# Side-chain replacements in a nanobody directed at a Bacillota replicase

The chosen site on this Bacillota replicase, possibly a single domain of the protein, posed a mixed chemical problem. Aromatic and aliphatic side chains lay among acids and bases, so a binder had to cover nonpolar surface while accommodating nearby charges. All structures and binding effects described here were computational predictions, not experimental measurements.

Target sequence: MGMDIYVGARGSGKTATLIKKSAETGAYILVATKFQAHAVYKQAKEMEYDIPFPLTVSEFFTRDKYFDNSYMKDHGLLIDELRSVLDIAFCGIPIHGATLNLDSLTDIKYLNPDERVSAVDESEQE

Starting nanobody: QVQLVESGGGLVQAEGSLRLSCLVSGDIFSFQLMGWYRQAPGKQREFVARIYSDGEIDYADSVRGRFTISKDNSKKTLYLQMGSLQPEDTAVYYCRLDSFGLYWGQGTQVTVSS

The two are predicted to dock like this:
């Protein structure tokens, strides 16, 4: 089973897409901070979706490194703002690059067609 | 393993009051939120009230000012104090816990007669 990757500028609907998928699957959305967790949950409520309350990186790894959590293994995870999550997970160590094996992905989905890199956008939603 | 047991439901006249309890058992290291939902016959389950781990509280508009959610961490119990009850509040009330997994109780019936 591959992983979907959603790519788009701020305000392109990335978080809303994850909220819909979280509601469909029961998967937790993993975010970098508690502020982000509340913002995502508020957005889900406004969209009238029932989702698990999003988890932070800190909560996930502090929960007991050896804990066998069948719910999360059964439902999986969704990651919002991948760069921010990685920054926290690796204690702010700069990450200079990464690779993805396309054969292991279900799809790379570009939100807002033709958008690959955009000017800075101050919008926080959709 | 986590279990939720609701109690305190029953039959009450309009304008009456009830207090629901939800006992949480099992090993719980932390939680993201706890809450109450309800389902009337022939309708979908709807949100009633929730309390976050930091103590912030949300209510559905239909119950705001009439219902009060609270918890007692030492007793591992969530409460819903329901006042000014109306026939429209008739439903099965469910306790929900979000603690690295979603857990629901079996529900307790609340019936409000006119």
């Amino acid at each position: 089973m591959g992983m979907d990757i959603y790519v788009g500028a701020r305000g392109s609907g990335k978080t809303a897409t994850l909220i819909k998928k979280s509601a469909e699957t029961g998967a937790y959305i993993l975010v970098a901070t508690k502020f982000q967790a509340h913002a995502v949950y508020k957005q889900a409520k406004e969209m009238e979706y029932d989702i698990p309350f999003p988890l932070t990186v800190s909560e996930f790894f502090t929960r007991d490194k050896y804990f066998d959590n069948s719910y999360m293994k059964d439902h999986g995870l969704l990651i919002d703002e991948l760069r921010s999550v990685l920054d926290i997970a690796f204690c702010g160590i700069p990450i200079h690059g990464a690779t993805l094996n396309l054969d292991s992905l279900t799809d790379i989905k570009y939100l807002n067609p033709d958008e690959r890199v955009s000017a800075v956008d101050e919008s926080e939603q959709e | 393993q986590v279990q939720l047991v609701e109690s305190g439901g029953g039959l009450v006249q309009a304008e009456g009051s009830l207090r629901l309890s939800c006992l949480v058992s099992g090993d719980i290291f932390s939680f993201q939120l706890m809450g109450w939902y309800r389902q009337a016959p022939g309708k979908q389950r709807e949100f009633v009230a929730r309390i976050y781990s930091d103590g912030e509280i949300d209510y559905a508009d239909s119950v705001r000012g009439r219902f009060t959610i609270s918890k007692d961490n030492s007793k591992k119990t969530l409460y819903l104090q329901m006042g000014s009850l109306q026939p429209e509040d008739t439903a099965v009330y469910y306790c929900r816990l979000d603690s690295f997994g979603l857990y629901w109780g079996q529900g307790t019936q609340v019936t409000v007669s006119s």

Residues were numbered sequentially along each chain, without an antibody numbering scheme. Each mutant was built from, and compared with, the parent sequence, meaning the best nanobody up to that point.

## 1. Mutant F100Y

Phe100 in CDR3 lay against target Leu55, Glu59, Arg63 and Met72, and its backbone hydrogen-bonded to target Tyr28. Compared with the parent sequence, F100Y showed a predicted loss of affinity. No reliable pose emerged, perhaps because the added hydroxyl was poorly accommodated among these side chains.

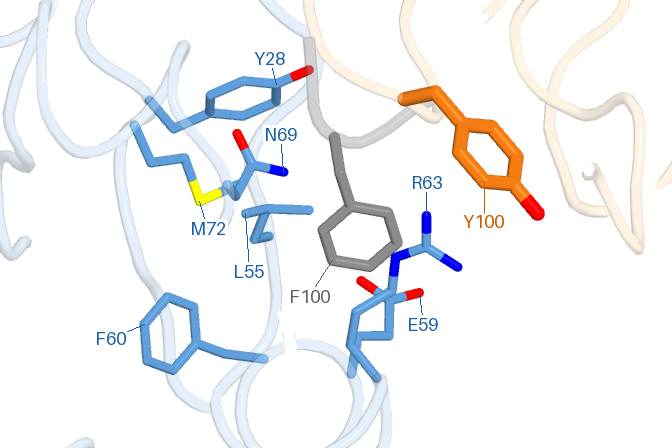
F100Y overlaid on the parent pose near target Leu55, Glu59, Arg63 and Met72, with the old side chain gray, the new one orange and target residues blue. Only one of the repeated predictions is pictured each time, with dashes for its possible hydrogen bonds; the text goes by what most predictions agree on, which may be fewer bonds.

## 2. Mutant L102V

Leu102 in CDR3 rested on target Pro52 and Tyr71. With valine here, the nanobody was predicted to bind more strongly, and L102V was carried forward. Both contacts survived, suggesting that a shorter hydrophobic group fitted the same space more comfortably.

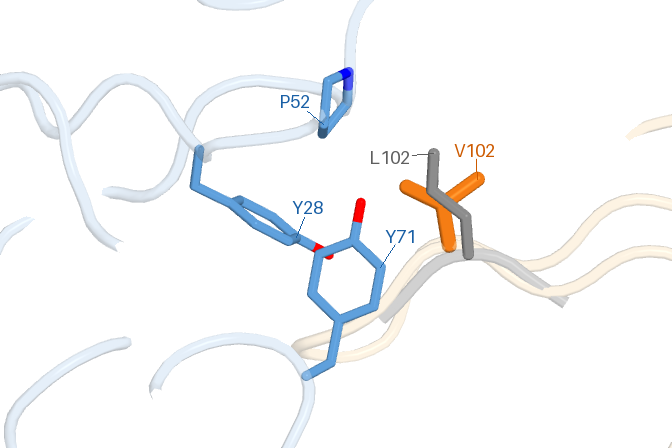
L102V beside target Tyr28, Pro52 and Tyr71.

## 3. Mutant G26A/S53E

Gly26 in CDR1 had no stable target contact, while Ser53 in CDR2 hydrogen-bonded to target Lys34. With both replacements, the modelled hold tightened, and the pair was retained.

Ala26 made no lasting contact, but Glu53 formed a salt bridge with Lys34, despite lying near target Glu59. Binder Ile28 gained packing against target Asp64 and Phe67, as did binder Asp98 against target Phe53. The charge pairing was a plausible contributor, although neither replacement was tested alone.

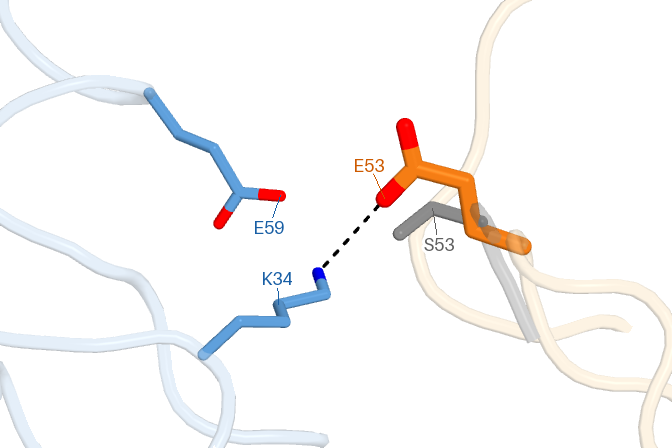
S53E beside target Lys34 and Glu59.

## 4. Mutant L33H/R50T

Leu33 in CDR1 contacted target Tyr41 and Phe53. Arg50 in CDR2 packed against and hydrogen-bonded to Tyr41, close to the like charge of target Lys45. The double mutant showed a large predicted loss of affinity and had no dependable pose. Either replacement could have disrupted the packing around Tyr41.

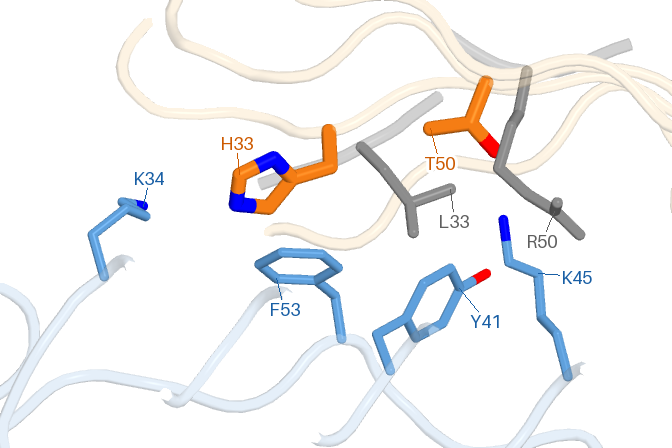
L33H and R50T near target Tyr41, Lys45 and Phe53.

## 5. Mutant D58I

Asp58 in CDR2 formed a salt bridge with target Lys45. Given isoleucine instead, the nanobody was expected to bind far less strongly. Its placement became uncertain, probably because a hydrocarbon side chain could not pair with the lysine's charge.

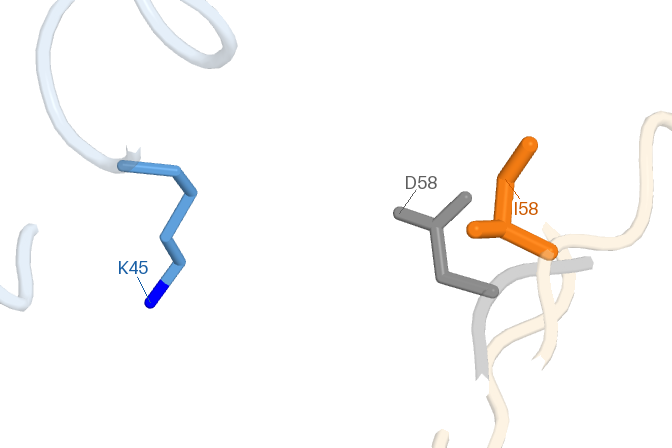
D58I near target Lys45.

## 6. Mutant V102Y

Val102 sat against target Pro52 and Tyr71. With V102Y, the computed hold loosened greatly. No convincing pose was found, consistent with a space that suited valine better than leucine and had little room for a ring.

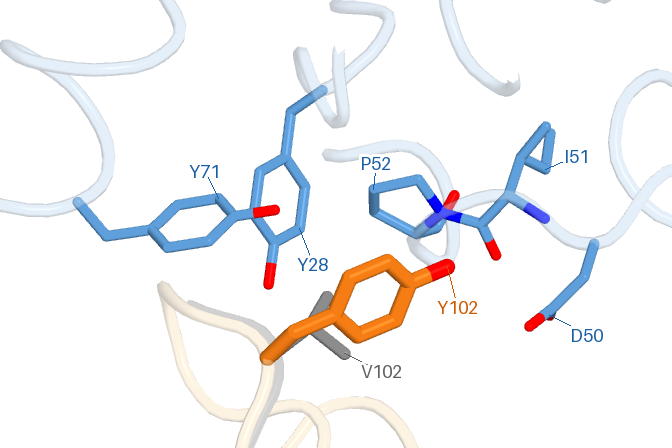
V102Y near target Pro52 and Tyr71.

## 7. Mutant L33F

This replacement altered only Leu33, the neighbor of target Tyr41 and Phe53. Relative to the parent sequence, predicted affinity fell sharply. Phe33 touched both rings, so the contacts alone did not explain the loss; its rigid bulk may have fitted poorly.

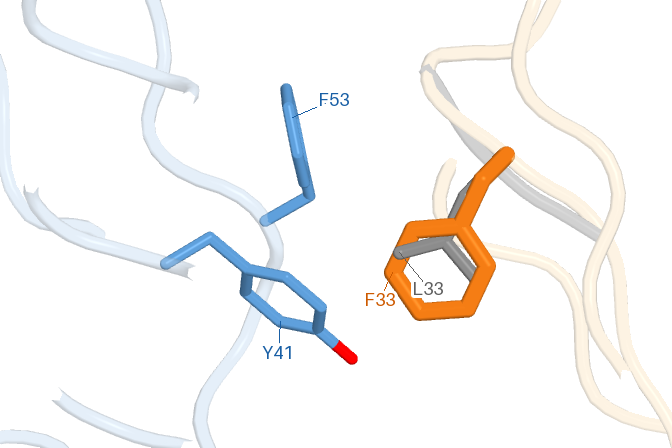
L33F beside target Tyr41 and Phe53.

## 8. Mutant Q32H

Gln32 in CDR1 lay on target Phe53 and Leu55. With histidine, the nanobody was predicted to bind more strongly, and Q32H entered the parent sequence. His32 kept only the Phe53 contact, and binder Tyr52 lost its packing on target His38. These changes did not account for the gain, though an imidazole ring may have suited the aromatic neighbor.

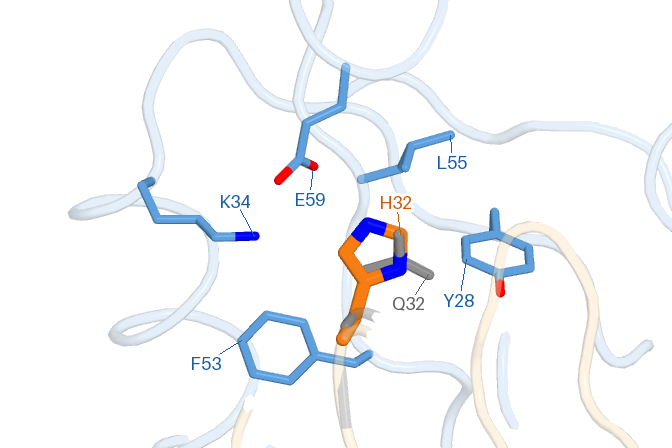
Q32H near target Phe53, Leu55 and Glu59.

## 9. Mutant L33F with His32 present

Leu33, still against target Tyr41 and Phe53, was changed to phenylalanine in the updated parent sequence. The modelled hold loosened markedly.

Phe33 reached both rings. Binder Asp98 gained contacts with target Tyr28 and Pro52, and binder Val102 with Tyr28, while binder Asp27 left target Tyr66 and binder Glu53 moved away from target Glu59. This rearrangement suggested that the larger side chain shifted the interface.

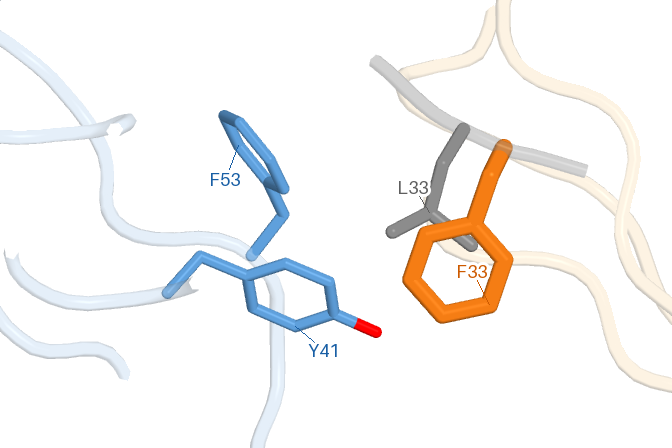
L33F in the His32 background, beside target Tyr41 and Phe53.

## 10. Mutant L33V

Here a shorter branched residue replaced the leucine spanning target Tyr41 and Phe53. The mutant showed lower predicted affinity than the parent sequence. Val33 touched Phe53 alone, apparently lacking the reach to cover both rings.

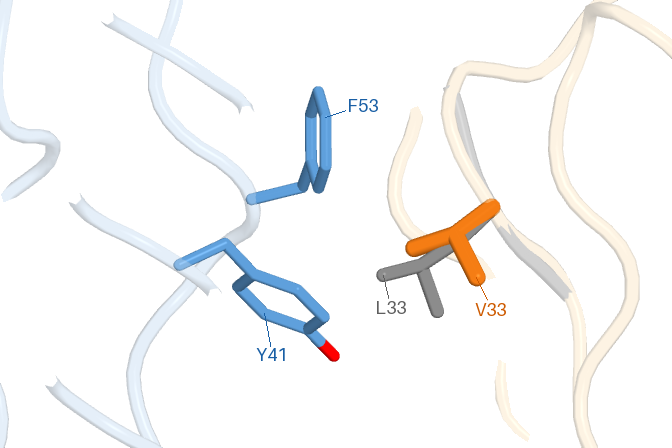
L33V near target Tyr41 and Phe53.

## 11. Mutant Y52R/E53R

In CDR2, Tyr52 packed against target Tyr41 and Phe53 and hydrogen-bonded to target Lys45, while Glu53 paired with target Lys34. With two arginines, binding was expected to be much weaker. No trustworthy pose resulted. Repulsion from the lysines was a likely cause, but the two replacements could not be judged separately.

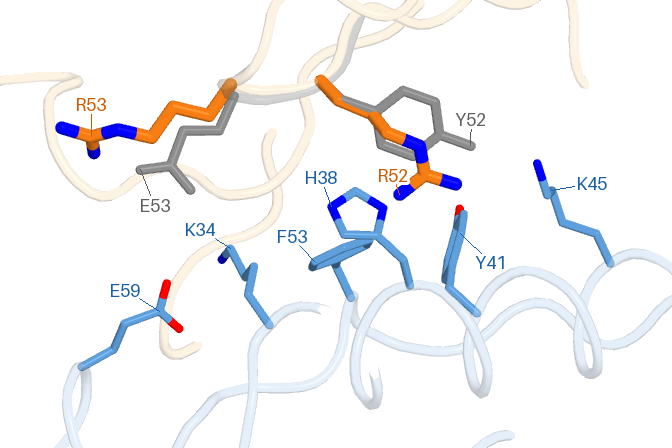
Y52R and E53R overlaid on the parent pose near target Lys34, Tyr41, Lys45 and Phe53.

## 12. Mutant F100W/Y103A

Phe100 now contacted target Leu55, Glu59, Arg63, Phe67 and Met72, with its backbone bonded to target Tyr28; binder Tyr103 only grazed target Tyr71. With both replacements, the computed hold loosened substantially.

Trp100 lost the backbone bond but added contact with target Phe60 and a hydrogen bond to target Asn69, while Ala103 made no steady contact. Binder His32 gained a bond to Glu59, but binder Asp27 and Ile28 left target Tyr66. The indole may have displaced CDR1, although Y103A could also have contributed.

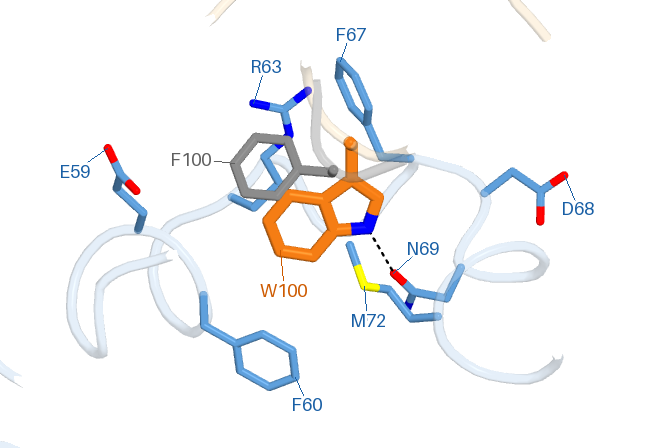
F100W among target Glu59, Phe60, Arg63, Phe67, Asn69 and Met72.

## 13. Mutant L33A

This replacement trimmed Leu33, which bridged target Tyr41 and Phe53, to a methyl group. Predicted affinity dropped far below that of the parent sequence. Like valine, alanine contacted only Phe53, and it presumably left a larger gap.

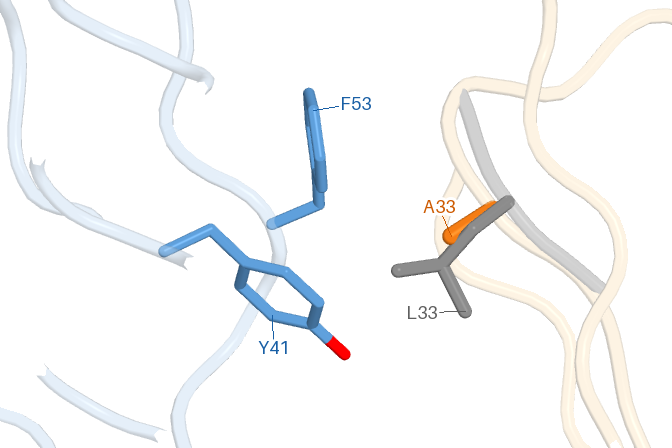
L33A near target Tyr41 and Phe53.

## 14. Mutant F100I

Phe100, surrounded by target Leu55, Glu59, Arg63, Phe67 and Met72, was replaced by a branched aliphatic residue. The nanobody was predicted to bind far less strongly and could not be placed with confidence. Together with the tyrosine mutant, this suggested that the site preferred a flat, unsubstituted ring.

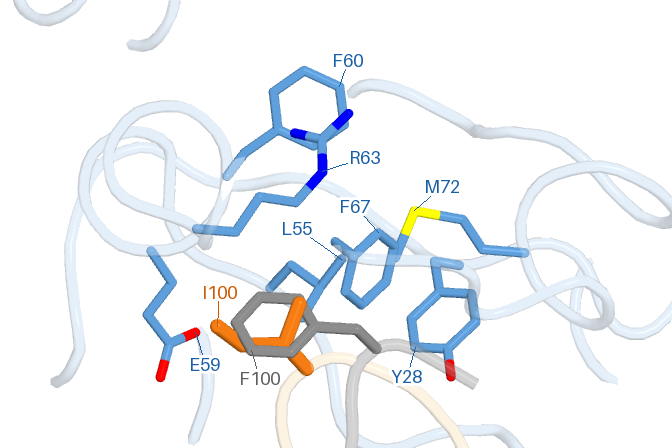
F100I near target Leu55, Glu59, Arg63, Phe67 and Met72.

## 15. Mutant D58K

This replacement reversed the charge of Asp58, the partner of target Lys45. The modelled hold loosened greatly. Lys58 found no stable contact, and binder Tyr52 lost its hydrogen bond to Lys45. Since isoleucine also fared badly, the missing negative charge probably mattered even without repulsion.

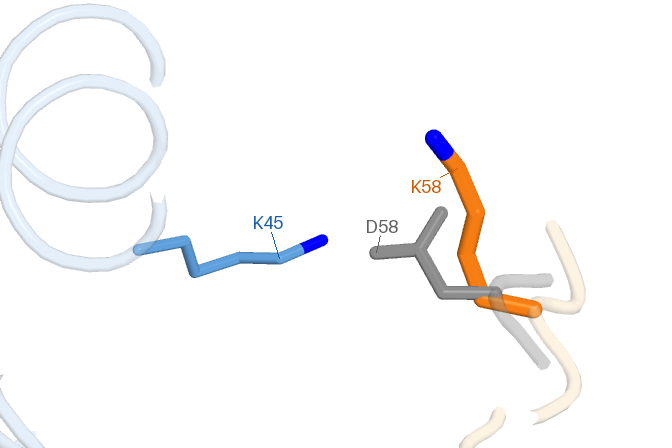
D58K near target Lys45.

## 16. Mutant Y52I

Tyr52 lay against target Tyr41 and Phe53 and hydrogen-bonded to target Lys45. Compared with the parent sequence, Y52I showed a predicted gain in affinity and was kept.

Ile52 preserved both packing contacts without the hydrogen bond. Binder Ala26 gained packing on target Tyr66, the backbone of binder Asp27 bonded to that tyrosine, and binder His32 bonded to target Glu59. Binder Phe100 lost its links to target Tyr28 and Met72. The smaller side chain may have let CDR1 settle closer.

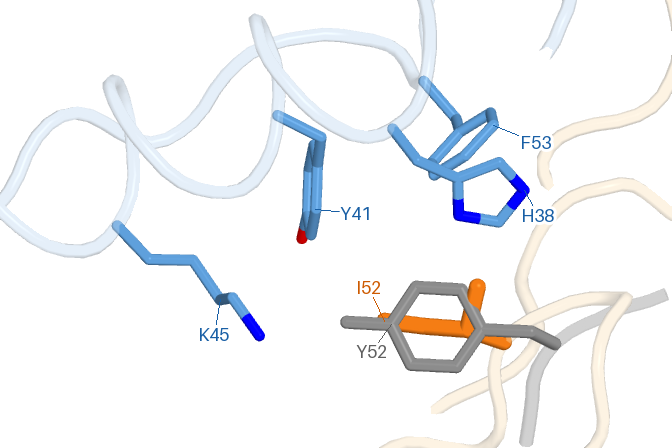
Y52I near target His38, Tyr41, Lys45 and Phe53.

## 17. Mutant R50G

Arg50 packed against and hydrogen-bonded to target Tyr41 while lying near target Lys45. With glycine, the nanobody was expected to bind less strongly.

Gly50 made no lasting contact. Binder Ala26, His32 and Glu53 lost contacts with target Tyr66, Glu59 and His38, respectively, although binder His32 and Asp98 gained packing on target Leu55 and Phe53. The arginine's interactions with Tyr41 apparently outweighed any repulsion from Lys45.

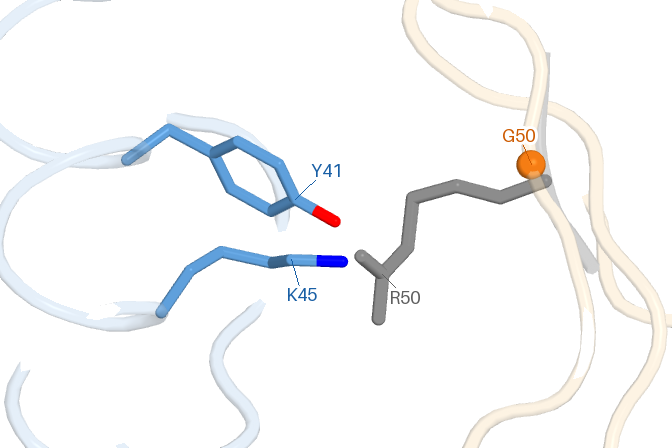
R50G near target Tyr41 and Lys45.

## 18. Mutant I28N

Ile28 in CDR1 rested on target Asp64, Tyr66 and Phe67. With I28N, the predicted hold loosened sharply. No credible pose remained, probably because a polar amide was a poor substitute for hydrocarbon against the aromatic rings.

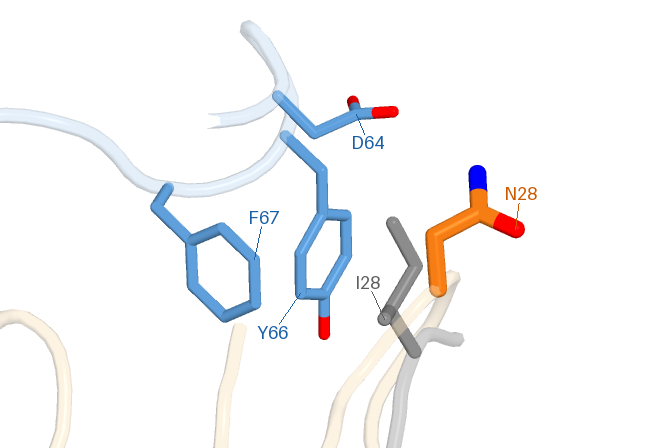
I28N overlaid on the parent pose near target Asp64, Tyr66 and Phe67.

## The best design and the preferences of the site

The best design carried G26A, Q32H, Y52I, S53E and L102V. It was predicted to bind far more strongly than the starting nanobody, with a confidently modelled interface.

Final nanobody: QVQLVESGGGLVQAEGSLRLSCLVSADIFSFHLMGWYRQAPGKQREFVARIIEDGEIDYADSVRGRFTISKDNSKKTLYLQMGSLQPEDTAVYYCRLDSFGVYWGQGTQVTVSS

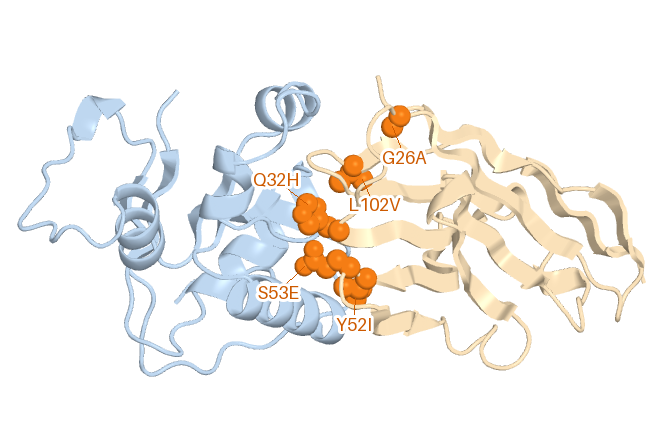
The final complex, with the target pale blue, the binder pale orange and side chains differing from the start as orange spheres.

The predictions favored closely fitted nonpolar side chains: binder Leu33 and Ile52 against target Tyr41 and Phe53, Ile28 against target Tyr66 and Phe67, Phe100 among target Leu55, Glu59, Arg63 and Phe67, and compact Val102 against target Pro52 and Tyr71.

Around these, they favored binder Asp58 opposite target Lys45, Arg50 on target Tyr41, and His32 beside target Phe53 and Glu59. Binder Glu53 paired with target Lys34, although its benefit was seen only together with G26A. Salt bridges from binder Glu56 to target Lys45 and from binder Arg96 to target Asp50 were present but untested.

The predictions argued against enlarging or shortening binder Leu33, substituting Phe100, placing a ring at 102 or a polar amide at 28, removing the side chain at 50 or the acid at 58, and introducing positive charge opposite the target's lysines.